# Shaping a nanobody for a stress-response A/B barrel protein

The target is a stress-response A/B barrel domain-containing protein from Dikarya.

Target sequence: MSILHIVMFQFKPSISTTQIHNICTNMLSLSQKCLHPESQQPYVKSYGGGKDTSPEGLQGGLTHAFISEFQSEEDRTYYLQRDPAHLAFVASLDGVVEQVRVMDFESGKF

Starting nanobody (VHH): QVQLVESGGGLVQVGGSLRLSCVVSGSEYTYSTMGWYRQAPGKRREMVADILYDGDANYAGSVKGRFTISRDNAKKTSYLQMNNVKPEDTGVYYCRLKGYLSYWGQGTQVTVSS

Here is the predicted structure of the unmutated complex.
């Protein structure tokens, strides 16, 4: 019963392309740096992320998206509330983000 | 919309105590770091303390041992207990909710008098 976790960002205009690249690299690295508290093994699967290339014009200002997967609600709760690598990443976004959207879902559950 | 409302500011004598509160409304950012900052007249806003969801707290050196930050996640509230206050603690105190986005309160005045 896995949970897909989608995060999309728009960065503030003052944030350089180099800085954006570093943030994105750090976001992707969470799949390796986030360790389960019991097993000490990676528990967050990444399906990657990147800059939007859609020609449809429906992005609403968002420019970058990332897709992750949790194997359980318990893993998601730990990730969001306690995981030191994730919390450090969130802290590093201080003053950086203009807009964010987050959606979580179980595939096929409507 | 996310809103932060500080309370508990006022006049306090040197060596006294004061407790500031900050209530977050309009959001479920229970995972966000909550913080307190202050700005003295003519100075830049500085961090006083912050606290992660799990209760891990950090303090500026100037307040360590005198101030305690805490949070009640069920009430979406952060507290700053200010003990043994000094004249240099005078300023406007702002609470902050840190996440992918940062939100600030309006500030509450603390004035330490001799």
């Amino acid at each position: 019963m896995s949970i897909l976790h989608i995060v999309m960002f728009q960065f503030k205009p003052s944030i350089s392309t180099t800085q954006i690249h570093n943030i994105c690299t750090n976001m992707l690295s969470l799949s390796q740096k986030c360790l389960h508290p019991e097993s000490q093994q990676p528990y967050v699967k990444s399906y990657g992320g990147g800059k939007d290339t859609s020609p449809e014009g429906l992005q609403g200002g968002l420019t970058h998206a990332f897709i992750s997967e949790f194997q359980s609600e318990e893993d998601r709760t730990y990730y969001l509330q306690r995981d030191p690598a994730h919390l450090a990443f969130v802290a590093s976004l201080d003053g950086v983000v203009e807009q964010v959207r987050v959606m979580d879902f179980e595939s096929g559950k409507f | 919309q996310v809103q932060l409302v500080e309370s508990g500011g006022g006049l306090v004598q040197v060596g006294g105590s004061l407790r500031l509160s900050c209530v977050v409304s309009g959001s479920e950012y229970t995972y966000s770091t909550m913080g307190w900052y202050r700005q003295a007249p003519g100075k830049r806003r500085e961090m006083v303390a912050d606290i992660l969801y799990d209760g891990d707290a950090n303090y500026a050196g100037s307040v360590k041992g005198r101030f305690t930050i805490s949070r009640d996640n069920a009430k979406k509230t952060s507290y700053l207990q200010m003990n043994n206050v000094k004249p240099e603690d005078t300023g406007v105190y702002y609470c902050r909710l840190k996440g992918y986005l940062s939100y600030w309160g309006q500030g509450t005045q603390v004035t330490v008098s001799s």

The site spans helices bearing target L80, Q81, L87 and V90, strands bearing target F9 and V100, and a loop bearing target D94 and V97. The nanobody meets it with three binding loops, CDR1, CDR2 and CDR3. Numbering runs sequentially along each chain and follows no antibody scheme.

Nothing here is measured in a lab: structures and outcomes are all computed. Each trial mutates the current lead, the best binder so far, and mutations carry forward only when they improve on it.

## CDR3 and its neighbors

Trial 1 makes G99M in CDR3, where glycine grazes target V90. Should G99M be considered a gain-of-binding variant?

Prediction: No, it loses binding. The complex has no reliable modelled arrangement. This spot may lack room for a side chain, or may need glycine's flexible backbone.

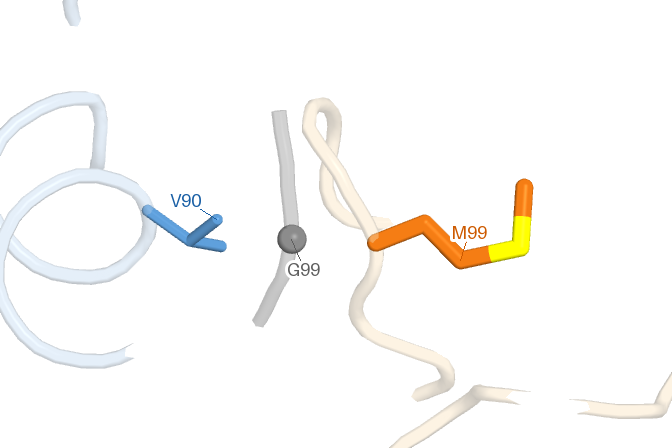
G99M beside target V90, with the old residue in gray, the new in orange and target residues in blue. Here and below, any dashes link polar atoms that lie close in one sampled model; only those that persist from model to model count as bonds in the text.

Trial 2 makes L101D, replacing a CDR3 leucine that rests against target V97 and V100. What does L101D do to binding?

Prediction: It weakens binding greatly. The nanobody cannot be placed with confidence, probably because burying a charge against two valines is costly.

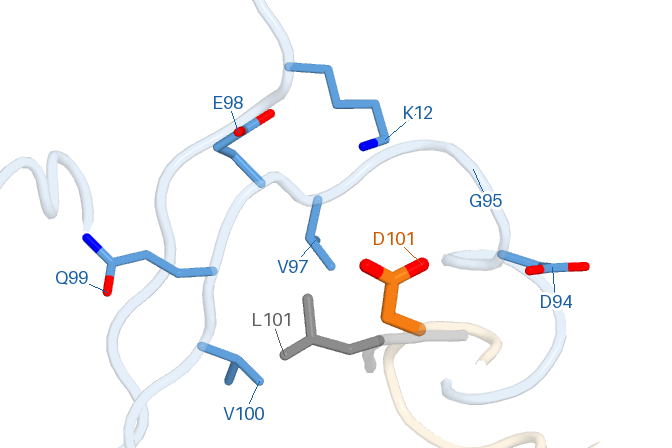
L101D with nearby target residues, including D94, V97 and V100.

Trial 3 makes L52D in CDR2, where leucine lies against target L87. Does this variant clear the bar set by the current lead?

Prediction: No, it falls short. No dependable binding geometry emerges. A charged aspartate is plausibly a poor neighbor for the target's leucine.

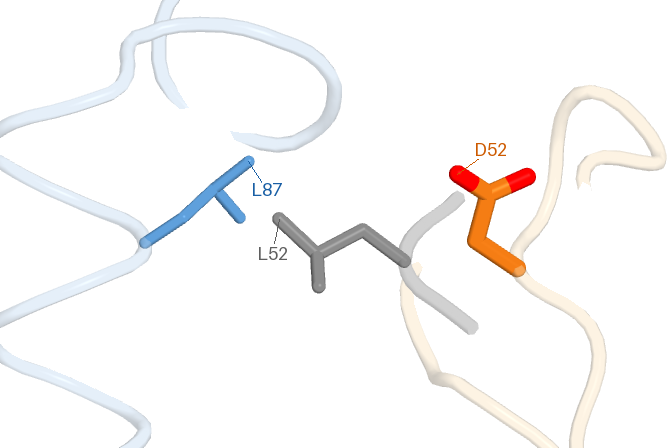
L52D beside target L87.

Trial 4 makes Y100L in CDR3, whose tyrosine nestles among target V7, F9, V90, L93 and V100. Does Y100L hurt binding?

Prediction: No, binding is essentially unchanged. Leucine retains target F9 and V100, suggesting that a smaller hydrophobic group can serve in this pocket. The current lead keeps tyrosine.

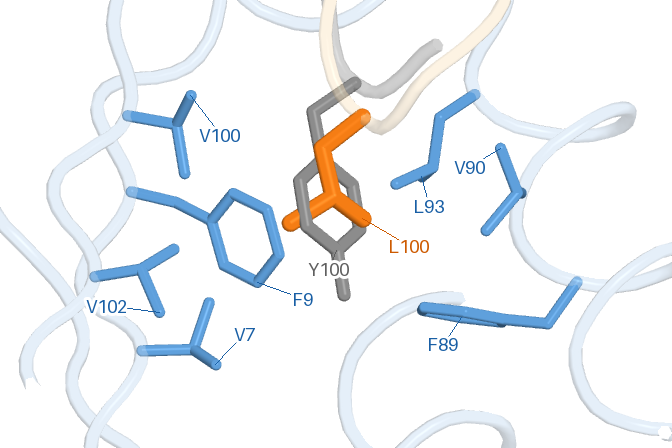
Y100L among target residues including V7, F9, V90, L93 and V100.

Trial 5 pairs R96S with L101A in CDR3. The arginine forms a salt bridge with target D94, and the leucine touches target V97 and V100. Would this variant hurt the binder's grip?

Prediction: Yes, it would weaken binding. Its placement becomes uncertain. Losing the charge pair, the hydrophobic bulk or both could be responsible.

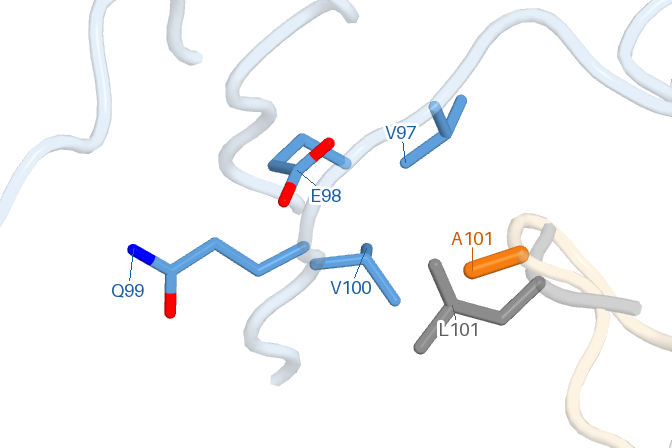
L101A beside target V97, E98, Q99 and V100.

## The helical patch and the D94 edge

Trial 6 makes Y31T in CDR1, where tyrosine leans on target L80 and Q81. Does binding drop?

Prediction: No, it holds steady. Threonine keeps only target L80, while binder D56 now meets target R82, perhaps compensating. The mutation is not kept.

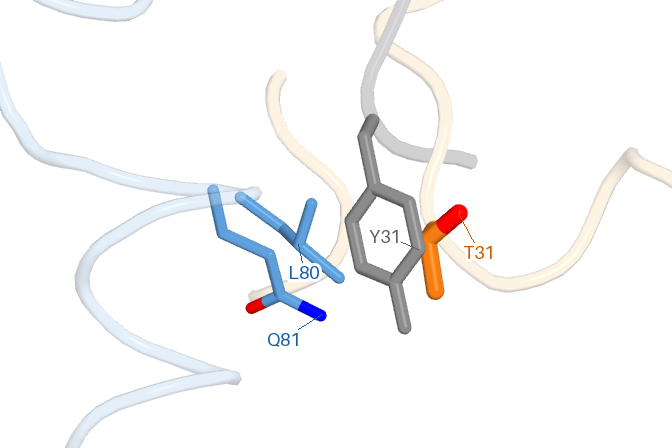
Y31T beside target L80 and Q81.

Trial 7 combines D54H in CDR2 with K98R in CDR3. The aspartate only brushes target Q81 and R82, and the lysine has no consistent partner on the target. Should this be considered a gain-of-binding variant?

Prediction: Yes, it gains binding and becomes the current lead. Histidine lies against both target residues and hydrogen-bonds to Q81, while binder R98 makes no lasting contact. Histidine looks the likelier contributor, but the pair is not separated.

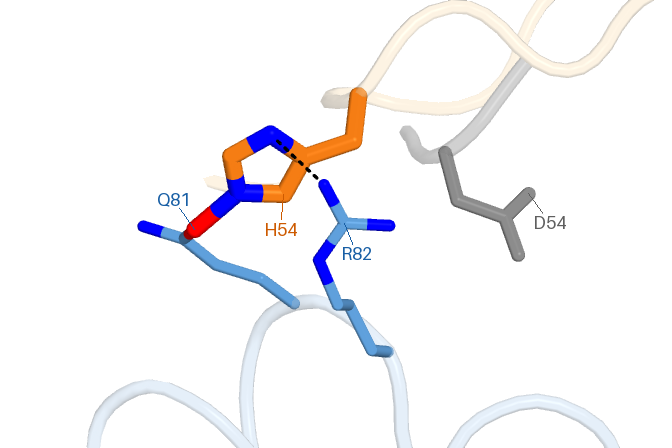
D54H beside target Q81 and R82.

Trial 8 makes S32V in CDR1 along with the reversions H54D and R98K. Of the old residues, only histidine steadily engages the target, at Q81 and R82. What does this combination do to binding?

Prediction: It weakens binding. Aspartate forms a salt bridge with target R82, while valine and lysine find no steady partners. A charge pair at the surface may be worth less than histidine's fit, though the other mutations could contribute.

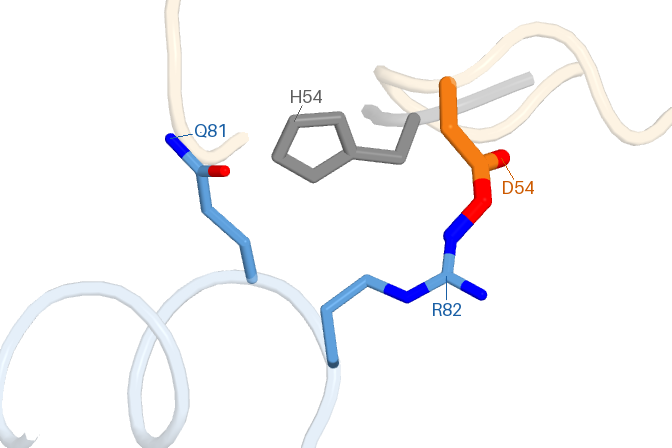
H54D beside target Q81 and R82.

Trial 9 makes R98P, replacing an arginine with no persistent target contact. Is this variant at least as good as the current lead?

Prediction: No, it falls far short. No convincing complex emerges. Proline restricts the backbone and removes an amide hydrogen, so it may distort CDR3 even from a position that contributes little direct contact.

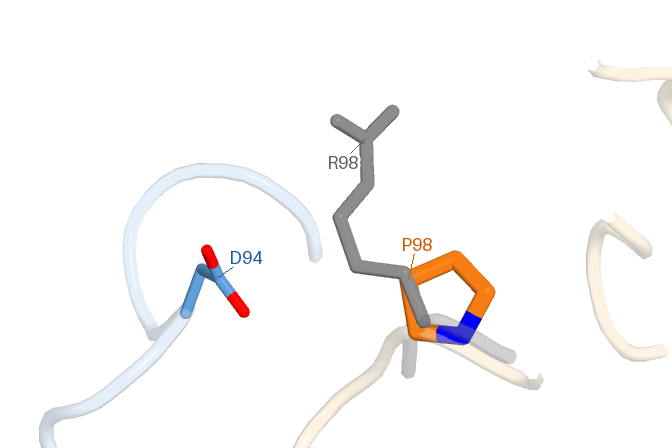
R98P near target D94.

Trial 10 combines H54E and R96N. Histidine engages target Q81 and R82, and arginine pairs with target D94. Do these mutations hurt binding?

Prediction: Yes, they hurt it. Glutamate touches target T77 instead, and asparagine has no regular target partner. Giving up either set of polar interactions could explain the decline.

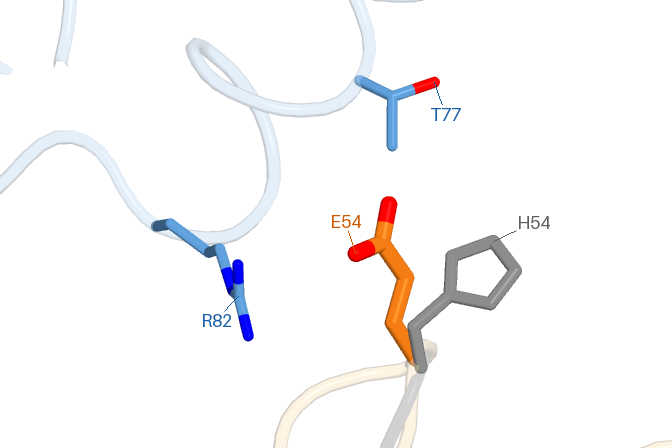
H54E with target T77 and R82, the old binder overlaid on the new pose.

## The hydrophobic pocket and its rim

Trial 11 replaces a tyrosine in each loop with Y31W, Y53P and Y100W. In the current lead, the first touches target L80 and Q81, the second target Q81, and the third target F9, V90, L93 and V100. Would this variant hurt the binder's grip?

Prediction: No, it would improve it, and all three mutations enter the current lead. Binder W31 keeps the same partners, P53 adds target L87, and W100 adds target V7, M27 and F89. The hydrogen bond from binder H54 shifts to the backbone of target Q81. Tryptophan may fill the pocket more completely and proline may stiffen CDR2, but this trial cannot divide the credit.

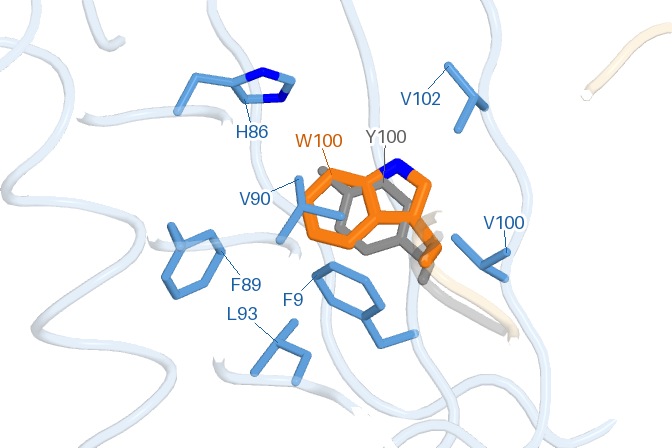
Y100W among target residues including F9, F89, V90, L93 and V100.

Trial 12 makes P53S, where proline sits against target Q81 and L87. Does binding drop?

Prediction: Yes, it drops sharply. Serine merely skims target Q81 and loses L87. Small, polar and more flexible, it probably supplies neither the nonpolar surface nor the loop shape of proline.

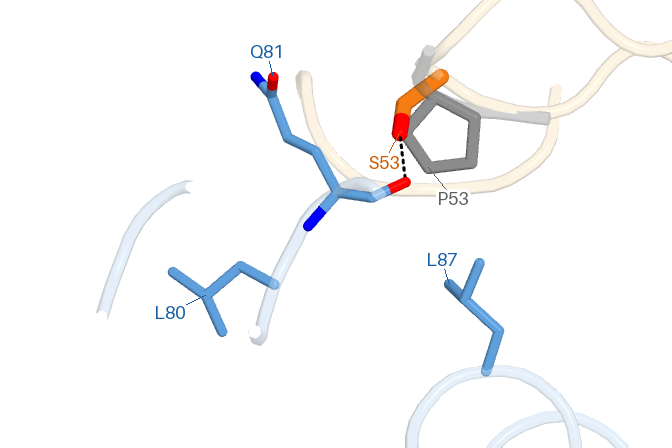
P53S beside target L80, Q81 and L87.

Trial 13 makes G99T, L101W and S102G in CDR3. Glycine and serine lightly touch target V90 and D94 respectively, while leucine meets target V97 and V100. Should this be considered a gain-of-binding variant?

Prediction: No, it loses much of its binding. The binder's position is unresolved. Extra bulk on both sides of binder W100 could crowd the pocket entrance, and the new glycine could loosen the loop.

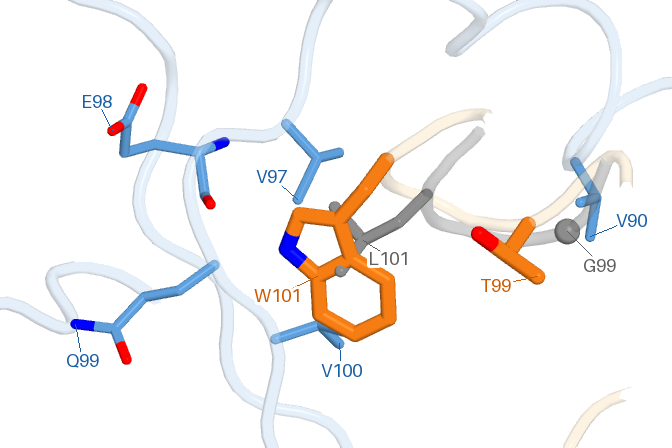
L101W and G99T overlaid on the earlier design's pose, near target V90, V97 and V100.

Trial 14 makes R96K at the salt bridge to target D94. What does R96K do to binding?

Prediction: It strengthens binding, and lysine joins the current lead. The salt bridge survives, binder R98 settles against target A91 and D94, and binder S102 hydrogen-bonds to target D94. Lysine's smaller charged tip may let its neighbors draw closer.

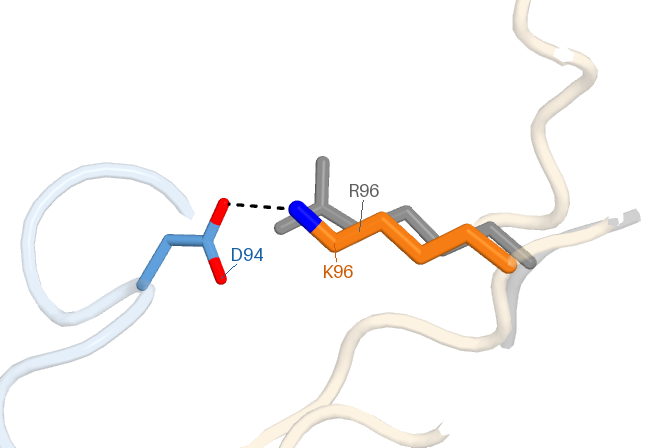
R96K beside target D94.

## The CDR2 face and the strand edge

Trial 15 combines L52I and H54Y. Leucine now only grazes target L87, while histidine touches target R82 and hydrogen-bonds to the Q81 backbone. Does this variant at least match the current lead?

Prediction: No, it falls far short. Isoleucine meets target L87, tyrosine lies against target Q81 and R82, and binder T30 gains a backbone hydrogen bond to target Q81. However, histidine's hydrogen bond is gone, binder R98 leaves target D94, and binder W100 leaves target H86. The CDR2 changes may unsettle CDR3.

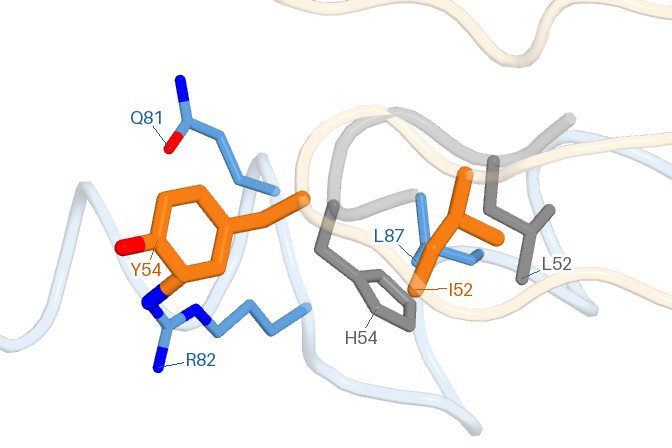
H54Y and L52I beside target Q81, R82 and L87.

Trial 16 pairs W31F with L101F. Tryptophan contacts target L80 and Q81, and leucine contacts target V97 and V100. Do these mutations hurt binding?

Prediction: Yes, severely. Both phenylalanines keep those partners, binder F101 adds target E98 and Q99, and binder H54 gains packing against target Q81. Yet binder W100 loses target M27 and H86, and binder R98 loses target D94. A ring at position 101 might pry CDR3 outward, though W31F may share the blame.

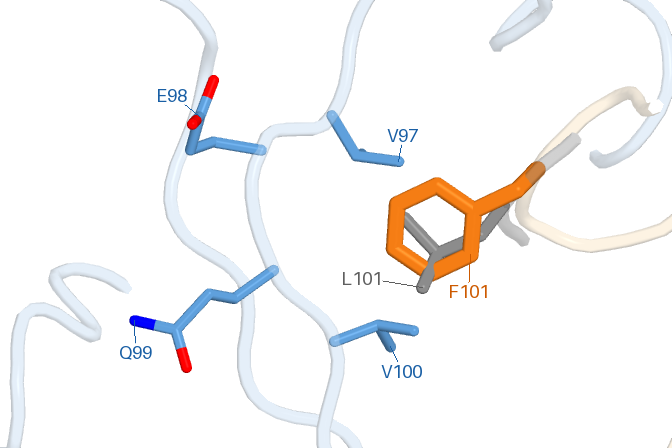
L101F beside target V97, E98, Q99 and V100.

Trial 17 makes L52I alone, at the leucine that brushes target L87. Would it hurt the binder's grip?

Prediction: Yes, it would weaken binding. Isoleucine sits more firmly on target L87, but binder H54 loses its hydrogen bond to the target Q81 backbone. Branching closer to the main chain may nudge CDR2 out of alignment.

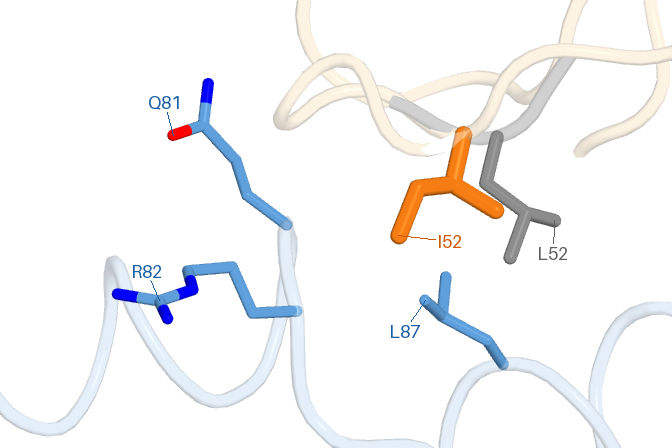
L52I with target Q81, R82 and L87.

Trial 18 makes P53D, G99A and L101F. Proline rests on target Q81 and L87, glycine skims target V90, and leucine meets target V97 and V100. Does binding drop?

Prediction: Yes, it drops steeply. There is no trustworthy structure, so contacts cannot identify the cause. Both a charge near target L87 and crowding in CDR3 are plausible.

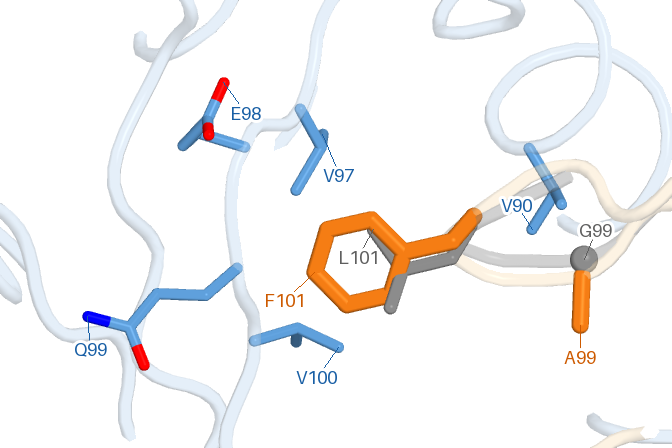
L101F and G99A overlaid on the earlier design's pose, near target V90, V97 and V100.

Trial 19 makes H54V, replacing the histidine that touches target R82 and hydrogen-bonds to the Q81 backbone. Should H54V be considered a gain-of-binding variant?

Prediction: No, it loses a great deal of binding. Valine touches both target residues, but its side chain cannot hydrogen-bond. Binder L52 takes over from P53 against target L87, and binder R98 loses target D94. Histidine's hydrogen bond may help align the wider interface.

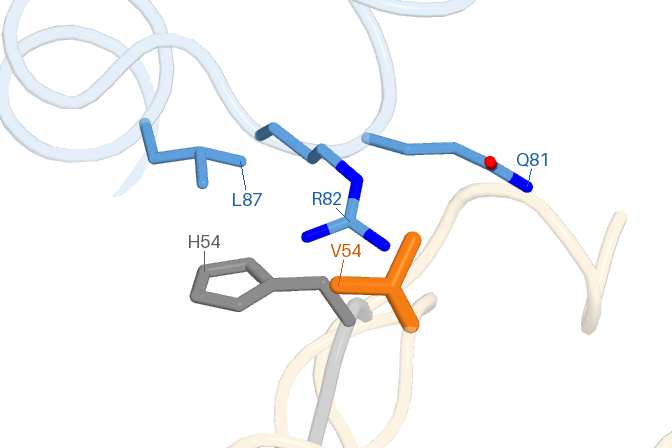
H54V with target Q81, R82 and L87.

## The whole interface

The best design comes from trial 14 and carries Y31W, Y53P, D54H, R96K, K98R and Y100W. It is predicted to bind far better than the starting nanobody, with moderate confidence in the modelled interface.

Final sequence: QVQLVESGGGLVQVGGSLRLSCVVSGSEYTWSTMGWYRQAPGKRREMVADILPHGDANYAGSVKGRFTISRDNAKKTSYLQMNNVKPEDTGVYYCKLRGWLSYWGQGTQVTVSS

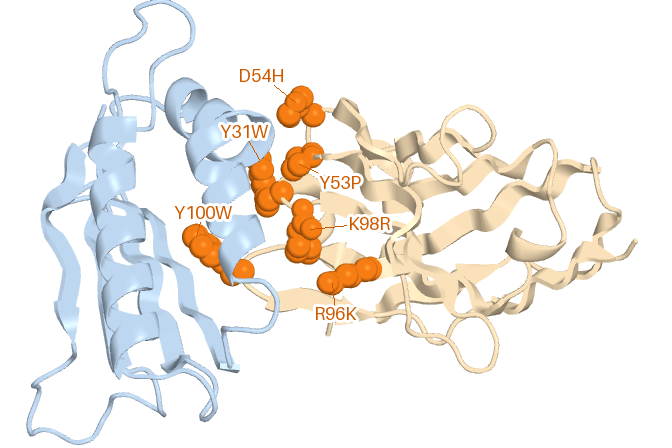
The final complex, with the target in pale blue, the binder in pale orange and side chains that differ from the start as orange spheres.

In CDR3, the predictions favor a hydrophobic residue at binder position 100, seated in the pocket around target F9, V90 and V100. The best design uses tryptophan, although its benefit is never isolated and leucine roughly matches tyrosine. On either side, they favor glycine at 99 and leucine at 101. Target D94 is best served by a lysine at binder position 96, supported by binder R98 and S102.

Along the helical patch, the predictions favor binder H54 hydrogen-bonding to the target Q81 backbone, P53 resting on target L87, and leucine at 52. Binder W31 covers target L80 and Q81, though that position appears more tolerant, since threonine roughly matches tyrosine.

The predictions argue against aspartate at binder positions 52 and 101, added bulk at 99, proline at 98, serine at 53 and replacing H54. Aromatic rings at 101 also look unfavorable, though they appear only in combinations. Across this site, an extra local contact is a poor trade when it disturbs the CDR2 hydrogen bond or the seating of CDR3.